Antibody Fv design against Aspergillus oryzae ubiquitin-related modifier 1

Target sequence: MTTDTEINPESARPEAHGSLSVTVEFTGGLEMLFSNERKHSVTLPARLSDGGRPSISFLLEYLVKNVMKDERKELFMLEDNVRPGILVLINDADWELEGEEKYELQPADNIVFVSTLHGG

Starting Fv: VH: QVQLVQSGAEVKKPGASVKVSCKASGYTFTDYVINWMRQAPGQGLEWMGWIIIIWGFTTYADKFQGRVTFTLDTSISTAYMELSRLRSDDTAVYYCARAELDSGQRLDYWGQGTLVTVSS VL: DVVMTQSPLSLPVTLGQPASISCRSSQSLLNSDGDNLLHWYLQKPGQSPQLLIYLGSNRFSGVPDRFSGSGSGTDFTLKISRVEAEDVGVYYCMQVSPKPYTFGQGTKLEIK

Predicted starting complex, target first:
């Protein structure tokens, strides 16, 4: 039995076929919460259990749960969104131009999280 | 000249606390991370944790969690490490060292070290 | 925790001769950026550690070119092409991939 992703041993079910791969980058000090590794290849289901597509909101929860190497969620997320002072770029554009946390991820997207200086 | 100048040697009894200071000069303090290490007499180096200066976020090695606290006074470019409930095996030279953000935690300048002796 | 294993632990060397120090990690330190999250430090007698090589192979500013670092993944080497008297001390490798960050046991270089 072969899974669609070849990296997921049990995921080949009749439901939505395939996966979505994106690159996530952490910088400005955020990389320290992710093992000092700037780039991460992240594979997500192409469809969620409710039939929807993964958004940045889904990605944030995934990163905290599965990738982040610190149990303190608030260092990256507050109130179900990035913590204040984190800039998000979607394919080099400020996410404000792309729909912010509601942006639906596309194959091979590059999502960059940058912690910026706070108030001085 | 980049410098990290630590407070002087301390002699403590078991059960006490010690607070070591690390005063930075010659660079923009808030652009860096301070790591704390220790070295027991005749032994190797042991990492205790770090503090990201701009955010005040801390991470402690599990071994010290609950006994160590890192704090800052950015108005005087100073980092502090406080270790509580001291034991004789906490006798060591304690070092602060800086790392630039996005540097992969290379510790490019170290303080001179602070000997803390814990004896009953 | 990632275990860092240095060899040899004691390294007597004749002045002017080359020296080589090995450091092995219990897991790969190569990240997706192509950087090895491994640094080398020298602690001279009575001094605090000083950075020599960062990210496996990059010489820190002011470090003489007789020092070089090589290796990738799990196996790393620090080389000194011609040992000088001021090179005496204890050499440490340090991994900074997962916490806790860990050091090798140290290699004491001394002139015989």

The site on ubiquitin-related modifier 1 took in Thr27 to Ser41, a patch around Asp70, Arg72, Leu75 and Arg83, and the C-terminal stretch from Ser115. At the start, the heavy chain (HC) surrounded target Met32, while the light chain (LC) lay along target Asn36 to Lys39. Binder residues are marked HC or LC, and all others belong to the target. Numbering is sequential along each chain and follows no antibody scheme. None of these binders was made or assayed; structures and outcomes alike were computed. Each design was compared with the reference, the best design up to that point.

1. The predicted effect of mutating HC isoleucine 52 to tryptophan, in CDR-H2, was an increase in binding. Isoleucine had packed only against Met32, whereas the indole also reached Gly29, Leu30 and Ser115, taking over packing from HC Trp55. HC Leu101 also settled against Gly28 and Gly29. A broad ring probably suited the backbone that glycines leave exposed. This design became the reference.

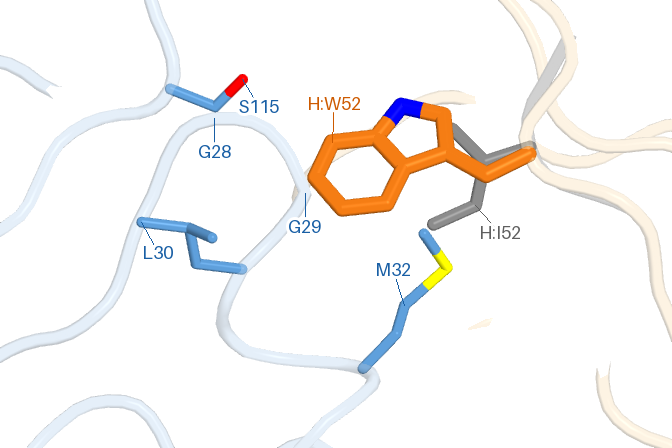
HC isoleucine 52 (gray) to tryptophan (orange), with target Gly29, Leu30, Met32 and Ser115 in blue. The close-ups each come from a single predicted structure, whose polar contacts are dashed; the text counts only contacts that most of the models share.

2. When HC phenylalanine 57 to tyrosine and LC serine 97 to glycine were introduced, predicted binding was essentially unchanged. HC Tyr57, in CDR-H2, kept the packing against Leu75 and Arg83 and added a hydrogen bond to Arg83. LC position 97, in CDR-L3, only grazed the target with either residue. Neither mutation was kept.

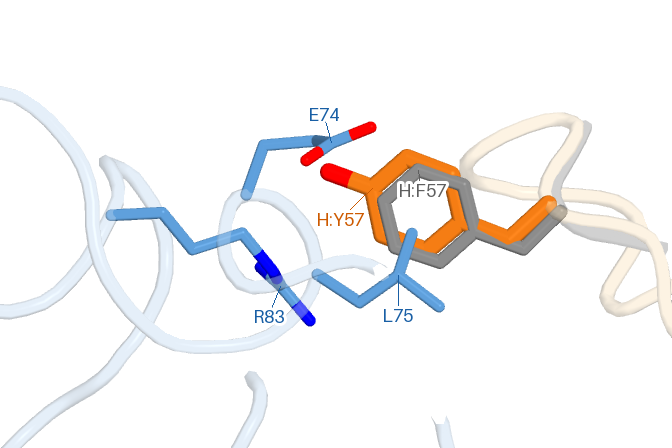
HC phenylalanine 57 to tyrosine, with target Glu74, Leu75 and Arg83.

3. Modelling suggested that HC tryptophan 55 to phenylalanine, HC phenylalanine 57 to tyrosine and LC glycine 56 to alanine together slightly hindered recognition. Lacking the indole NH, HC Phe55 in CDR-H2 lost the hydrogen bond to Ser115. HC Tyr57 left Arg83 for Asp70 and Arg72, and the HC Thr58 backbone lost its bond to Arg72. LC position 56, in CDR-L2, had no lasting contact either way. The reference stood.

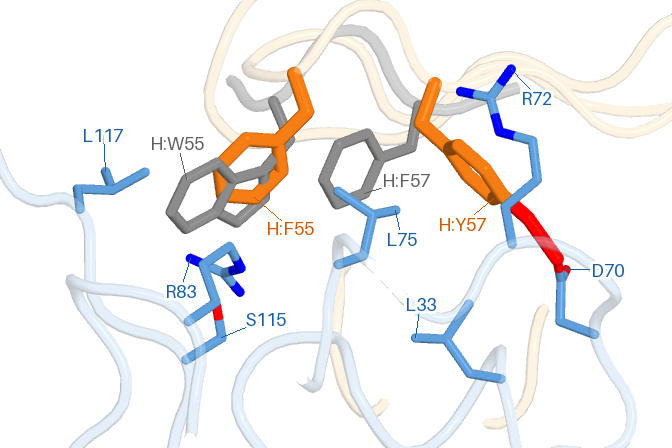
HC tryptophan 55 to phenylalanine and phenylalanine 57 to tyrosine, with target Asp70, Arg72, Leu75, Arg83 and Ser115.

4. For HC tryptophan 55 to phenylalanine with LC tyrosine 101 to histidine, the computed result was a large loss of binding. HC Trp55 had hydrogen-bonded to Ser115, and LC Tyr101, in CDR-L3, to Asn36. The variant could not be placed reliably on the target, so its contacts offered no explanation. It was dropped.

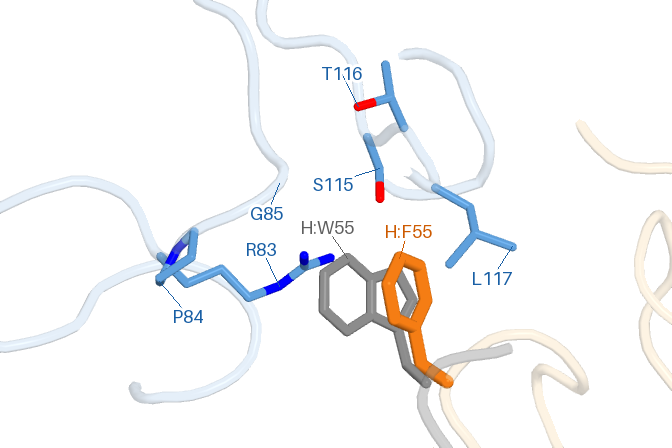
HC tryptophan 55 to phenylalanine, with target Arg83, Gly85 and Ser115.

5. HC isoleucine 54 to asparagine with LC serine 32 to lysine was predicted to make the Fv hold slightly more tightly. In CDR-H2, HC Asn54 traded packing against His118 and Gly119 for contact with Leu117 and a hydrogen bond to the Thr116 backbone, a natural partner for an amide. In CDR-L1, LC Lys32 lost serine's side-chain bonds to Glu37 and the Lys39 backbone, but lay against Glu37. LC Lys99 gained a salt bridge to Asp70. Both mutations were carried forward.

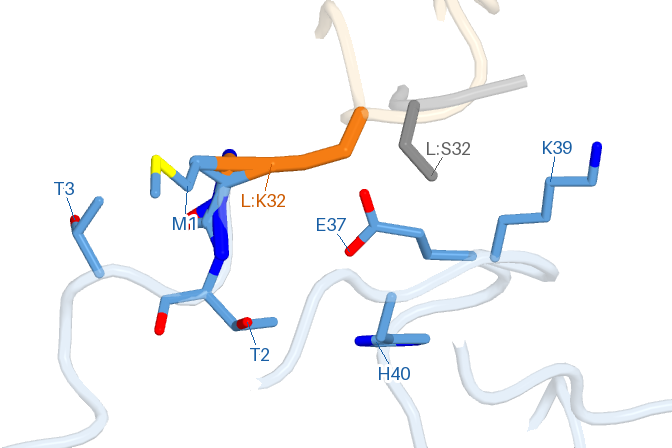
LC serine 32 to lysine, with target Glu37, Lys39 and His40.

6. Set against HC threonine 58 to tryptophan, HC glycine 104 to leucine and LC aspartate 33 to asparagine, the reference had a large advantage in predicted binding. HC Trp58 kept the backbone bond to Arg72, and HC Leu104 in CDR-H3 added packing against Asn36 and Arg38. LC Asn33 still bonded to the Arg38 and Lys39 backbone, but brought no negative charge to these basic residues. That may have mattered, as may a lost bond between HC Thr59 and Arg72. None was retained.

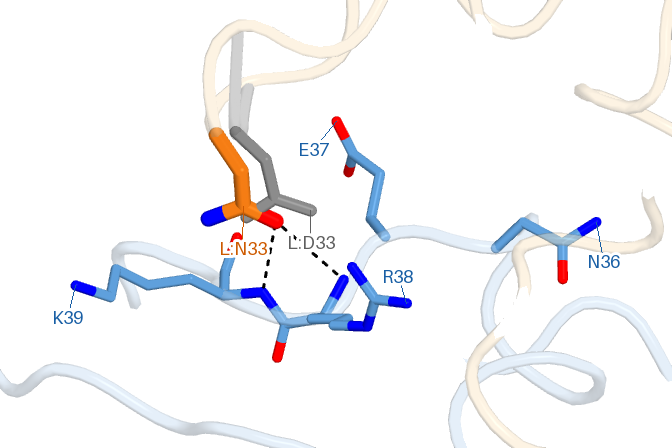
LC aspartate 33 to asparagine, with target Glu37, Arg38 and Lys39.

7. The computed change in binding for HC glutamine 105 to tyrosine, in CDR-H3, was a decrease. The ring packed against Met32 and Asn36, which glutamine had only brushed. Elsewhere, LC Asp33 lost packing against Glu37 and Lys39, and LC Lys99 came near the like-charged Arg72. These costs may have outweighed the added packing, and glutamine stayed.

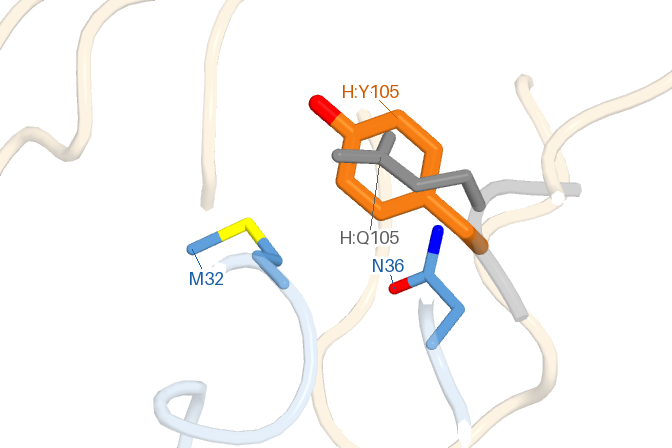
HC glutamine 105 to tyrosine, with target Met32 and Asn36.

8. When HC phenylalanine 57 to tyrosine and LC lysine 32 to serine were introduced, modelled binding weakened. HC Tyr57 added a hydrogen bond to Arg83, and LC Ser32 recovered its bonds to Glu37 and the Lys39 backbone. However, LC Asp33 lost its hold on Glu37 and Arg38, possibly a greater cost than the new bonds repaid. The reference was unchanged.

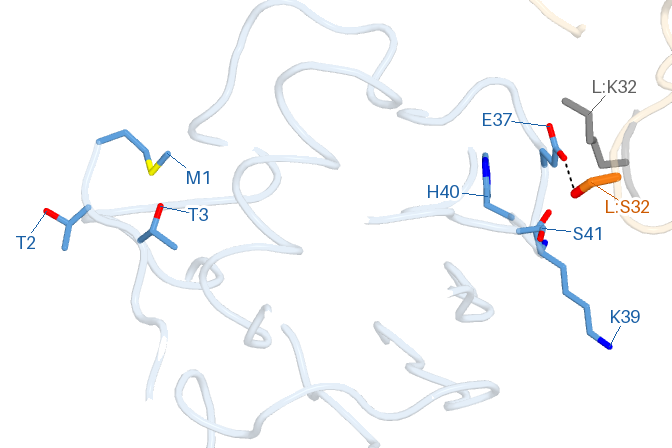
LC lysine 32 to serine, with target Glu37, Lys39 and His40.

9. HC phenylalanine 57 to tyrosine with LC lysine 99 to glutamate was predicted to make the Fv hold far less tightly. The charge reversal in CDR-L3 replaced a salt bridge to Asp70 with one to Lys69. HC Tyr57 left Arg83 to bond with Lys69 and Asp70, and HC Trp52 and HC Trp55 lost contacts with Ser115. A carboxylate near Asp70 may have driven this rearrangement, though it was never tried alone. Both mutations were discarded.

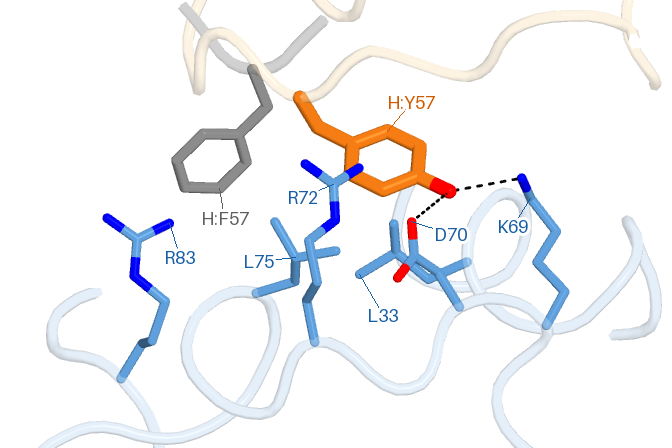
HC phenylalanine 57 to tyrosine, with target Lys69, Asp70, Leu75 and Arg83.

10. Between HC asparagine 54 to isoleucine and the reference, predicted binding favored the reference. Isoleucine lay along Leu117 to Gly120, but its side chain could not hydrogen-bond to the Thr116 backbone. This lone reversion suggested that, in this background, a polar bond to the tail was worth more than wider nonpolar contact. Asparagine stayed.

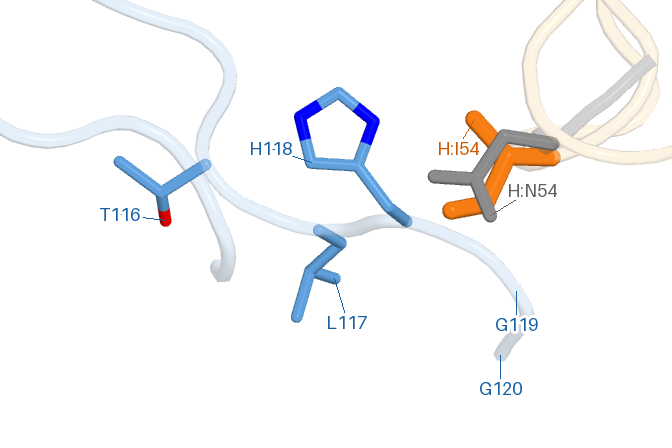
HC asparagine 54 to isoleucine, with target Thr116 to Gly120.

11. Modelling suggested that HC tryptophan 55 to leucine, LC lysine 32 to glutamine and LC proline 98 to aspartate together enhanced recognition. LC Gln32 kept the Glu37 contacts, reached His40 and hydrogen-bonded to the Ser41 backbone. HC Leu55 only skimmed Arg83 and Ser115, giving up tryptophan's packing and hydrogen bonds. LC position 98, in CDR-L3, had no persistent contact before or after. Glutamine's reach offered a plausible explanation, but no mutation was isolated. This design became the reference.

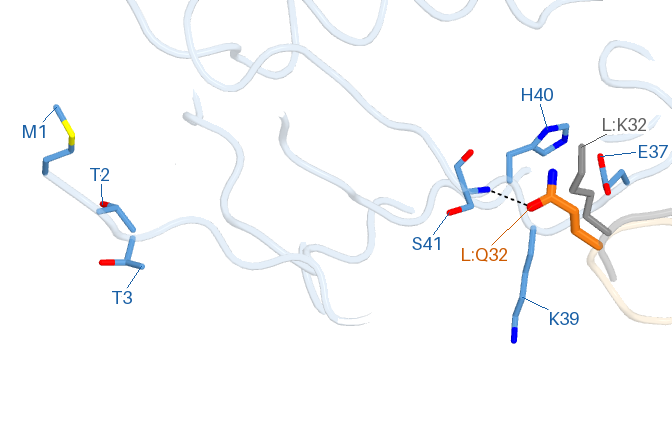
LC lysine 32 to glutamine, with target Glu37, His40 and Ser41.

12. For HC asparagine 54 to isoleucine in this new background, computed binding was on a par with the reference. Asparagine had bonded to the Leu117 and His118 backbone, whereas isoleucine hardly met either residue. New packing of HC Leu55 against His118 and HC Trp50 against Leu33 may have compensated, so asparagine's value seemed to depend on its surroundings. The reference stood.

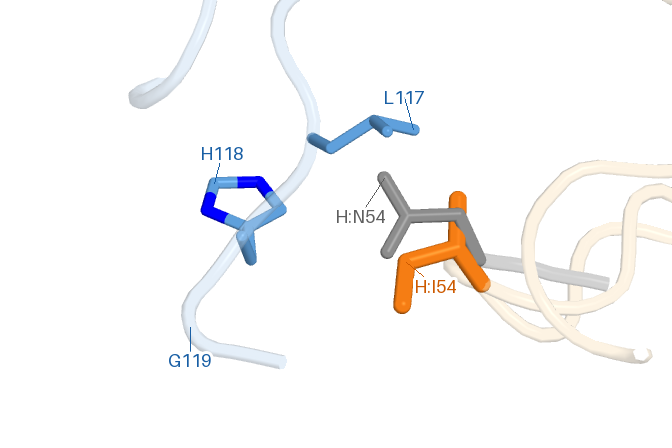
HC asparagine 54 to isoleucine, with target Leu117, His118 and Gly119.

13. HC leucine 55 to glutamate with HC aspartate 102 to tyrosine was predicted to loosen binding greatly. HC Glu55 formed a salt bridge with Arg83 and a hydrogen bond to Ser115. HC Tyr102, in CDR-H3, kept the bonds to Gly28 and Glu31, added one to Thr27 and removed a like charge near Glu31. These contacts did not explain the loss, which may instead have reflected HC Leu101 leaving Gly28 and Gly29, and HC Thr59 releasing Arg72. Neither mutation was kept.

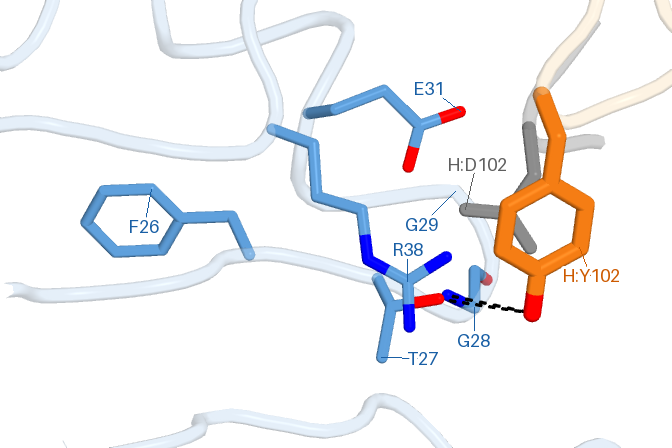
HC aspartate 102 to tyrosine, with target Thr27, Gly28 and Glu31.

14. Compared with LC glutamine 32 to serine plus LC leucine 37 to proline, both in CDR-L1, the reference came out ahead in predicted binding. Serine bonded to Glu37 and the Lys39 backbone but fell short of His40 and Ser41. Proline gave up leucine's packing against Asn36, and LC Asp33 lost its Arg38 contacts, suggesting a poorer fit along this loop. The design was set aside.

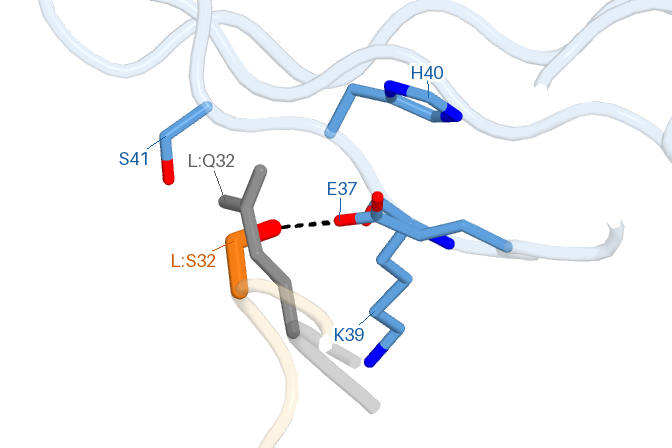
LC glutamine 32 to serine, with target Glu37, Lys39, His40 and Ser41.

15. The predicted effect of HC tryptophan 52 to serine, HC aspartate 102 to histidine and HC glutamine 105 to tyrosine was a large decrease in binding. HC Ser52 retained only Met32, HC His102 left Thr27, Gly28 and Glu31 for Arg38, and HC Tyr105 rested against Met32 and Asn36. The Fv shifted on the target, and HC Leu101 lost Gly28 and Gly29. Disrupting the fit around these glycines probably contributed. The reference was retained.

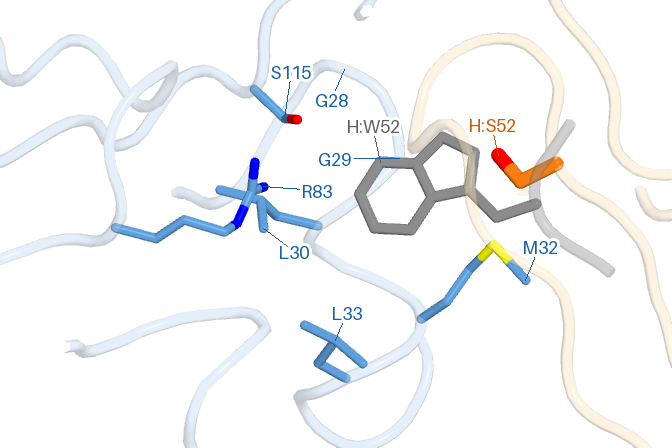
HC tryptophan 52 to serine, with target Gly29, Leu30, Met32 and Ser115.

The best design overall was design 11: VH: QVQLVQSGAEVKKPGASVKVSCKASGYTFTDYVINWMRQAPGQGLEWMGWIWINLGFTTYADKFQGRVTFTLDTSISTAYMELSRLRSDDTAVYYCARAELDSGQRLDYWGQGTLVTVSS VL: DVVMTQSPLSLPVTLGQPASISCRSSQSLLNQDGDNLLHWYLQKPGQSPQLLIYLGSNRFSGVPDRFSGSGSGTDFTLKISRVEAEDVGVYYCMQVSDKPYTFGQGTKLEIK

It differed from the start by HC Trp52, HC Asn54, HC Leu55, LC Gln32 and LC Asp98. Its predicted binding was far better than that of the starting Fv, and its interface was modelled with confidence.

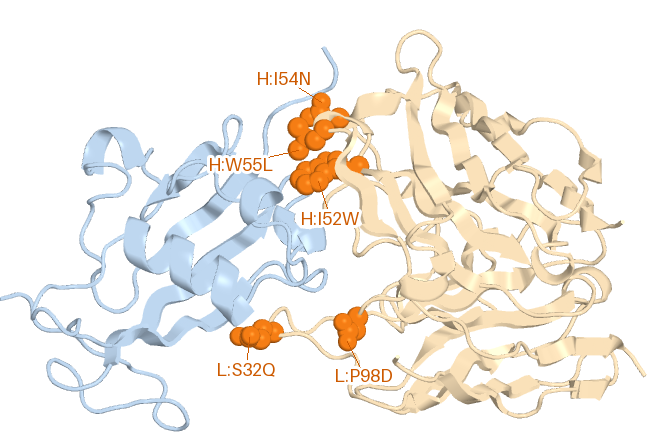
The final complex, with the target pale blue, the binder pale orange and the side chains that differ from the start as orange spheres.

The predictions favored a hydrophobic core of HC Val33, HC Trp50 and HC Trp52 around Met32. The large aromatic at HC 52 was the only gain traced to a single mutation. Beside it, HC Leu101 covered Gly28 and Gly29, and HC Asp102 bonded to Gly28 and Glu31. An amide at HC 54, bonding to the tail's backbone, matched or beat isoleucine. Phenylalanine sufficed at HC 57 against Leu75 and Arg83, and HC 55 needed no aromatic ring in the best design.

On the light chain, the favored combination had a long neutral amide at LC 32 reaching Ser41, aspartate at LC 33 beside Arg38 and Lys39, LC Leu37 and LC Tyr101 at Asn36, and a positive charge at LC 99 facing Asp70. The predictions argued against tyrosine at HC 105. Less certainly, since the mutations came in groups, they also argued against shrinking HC 52, placing a ring at HC 102, or changing the charge at LC 33 or LC 99. Overall, they favored preserving the fit along Gly28 to Ser41 over adding hydrogen bonds or bulk at its expense.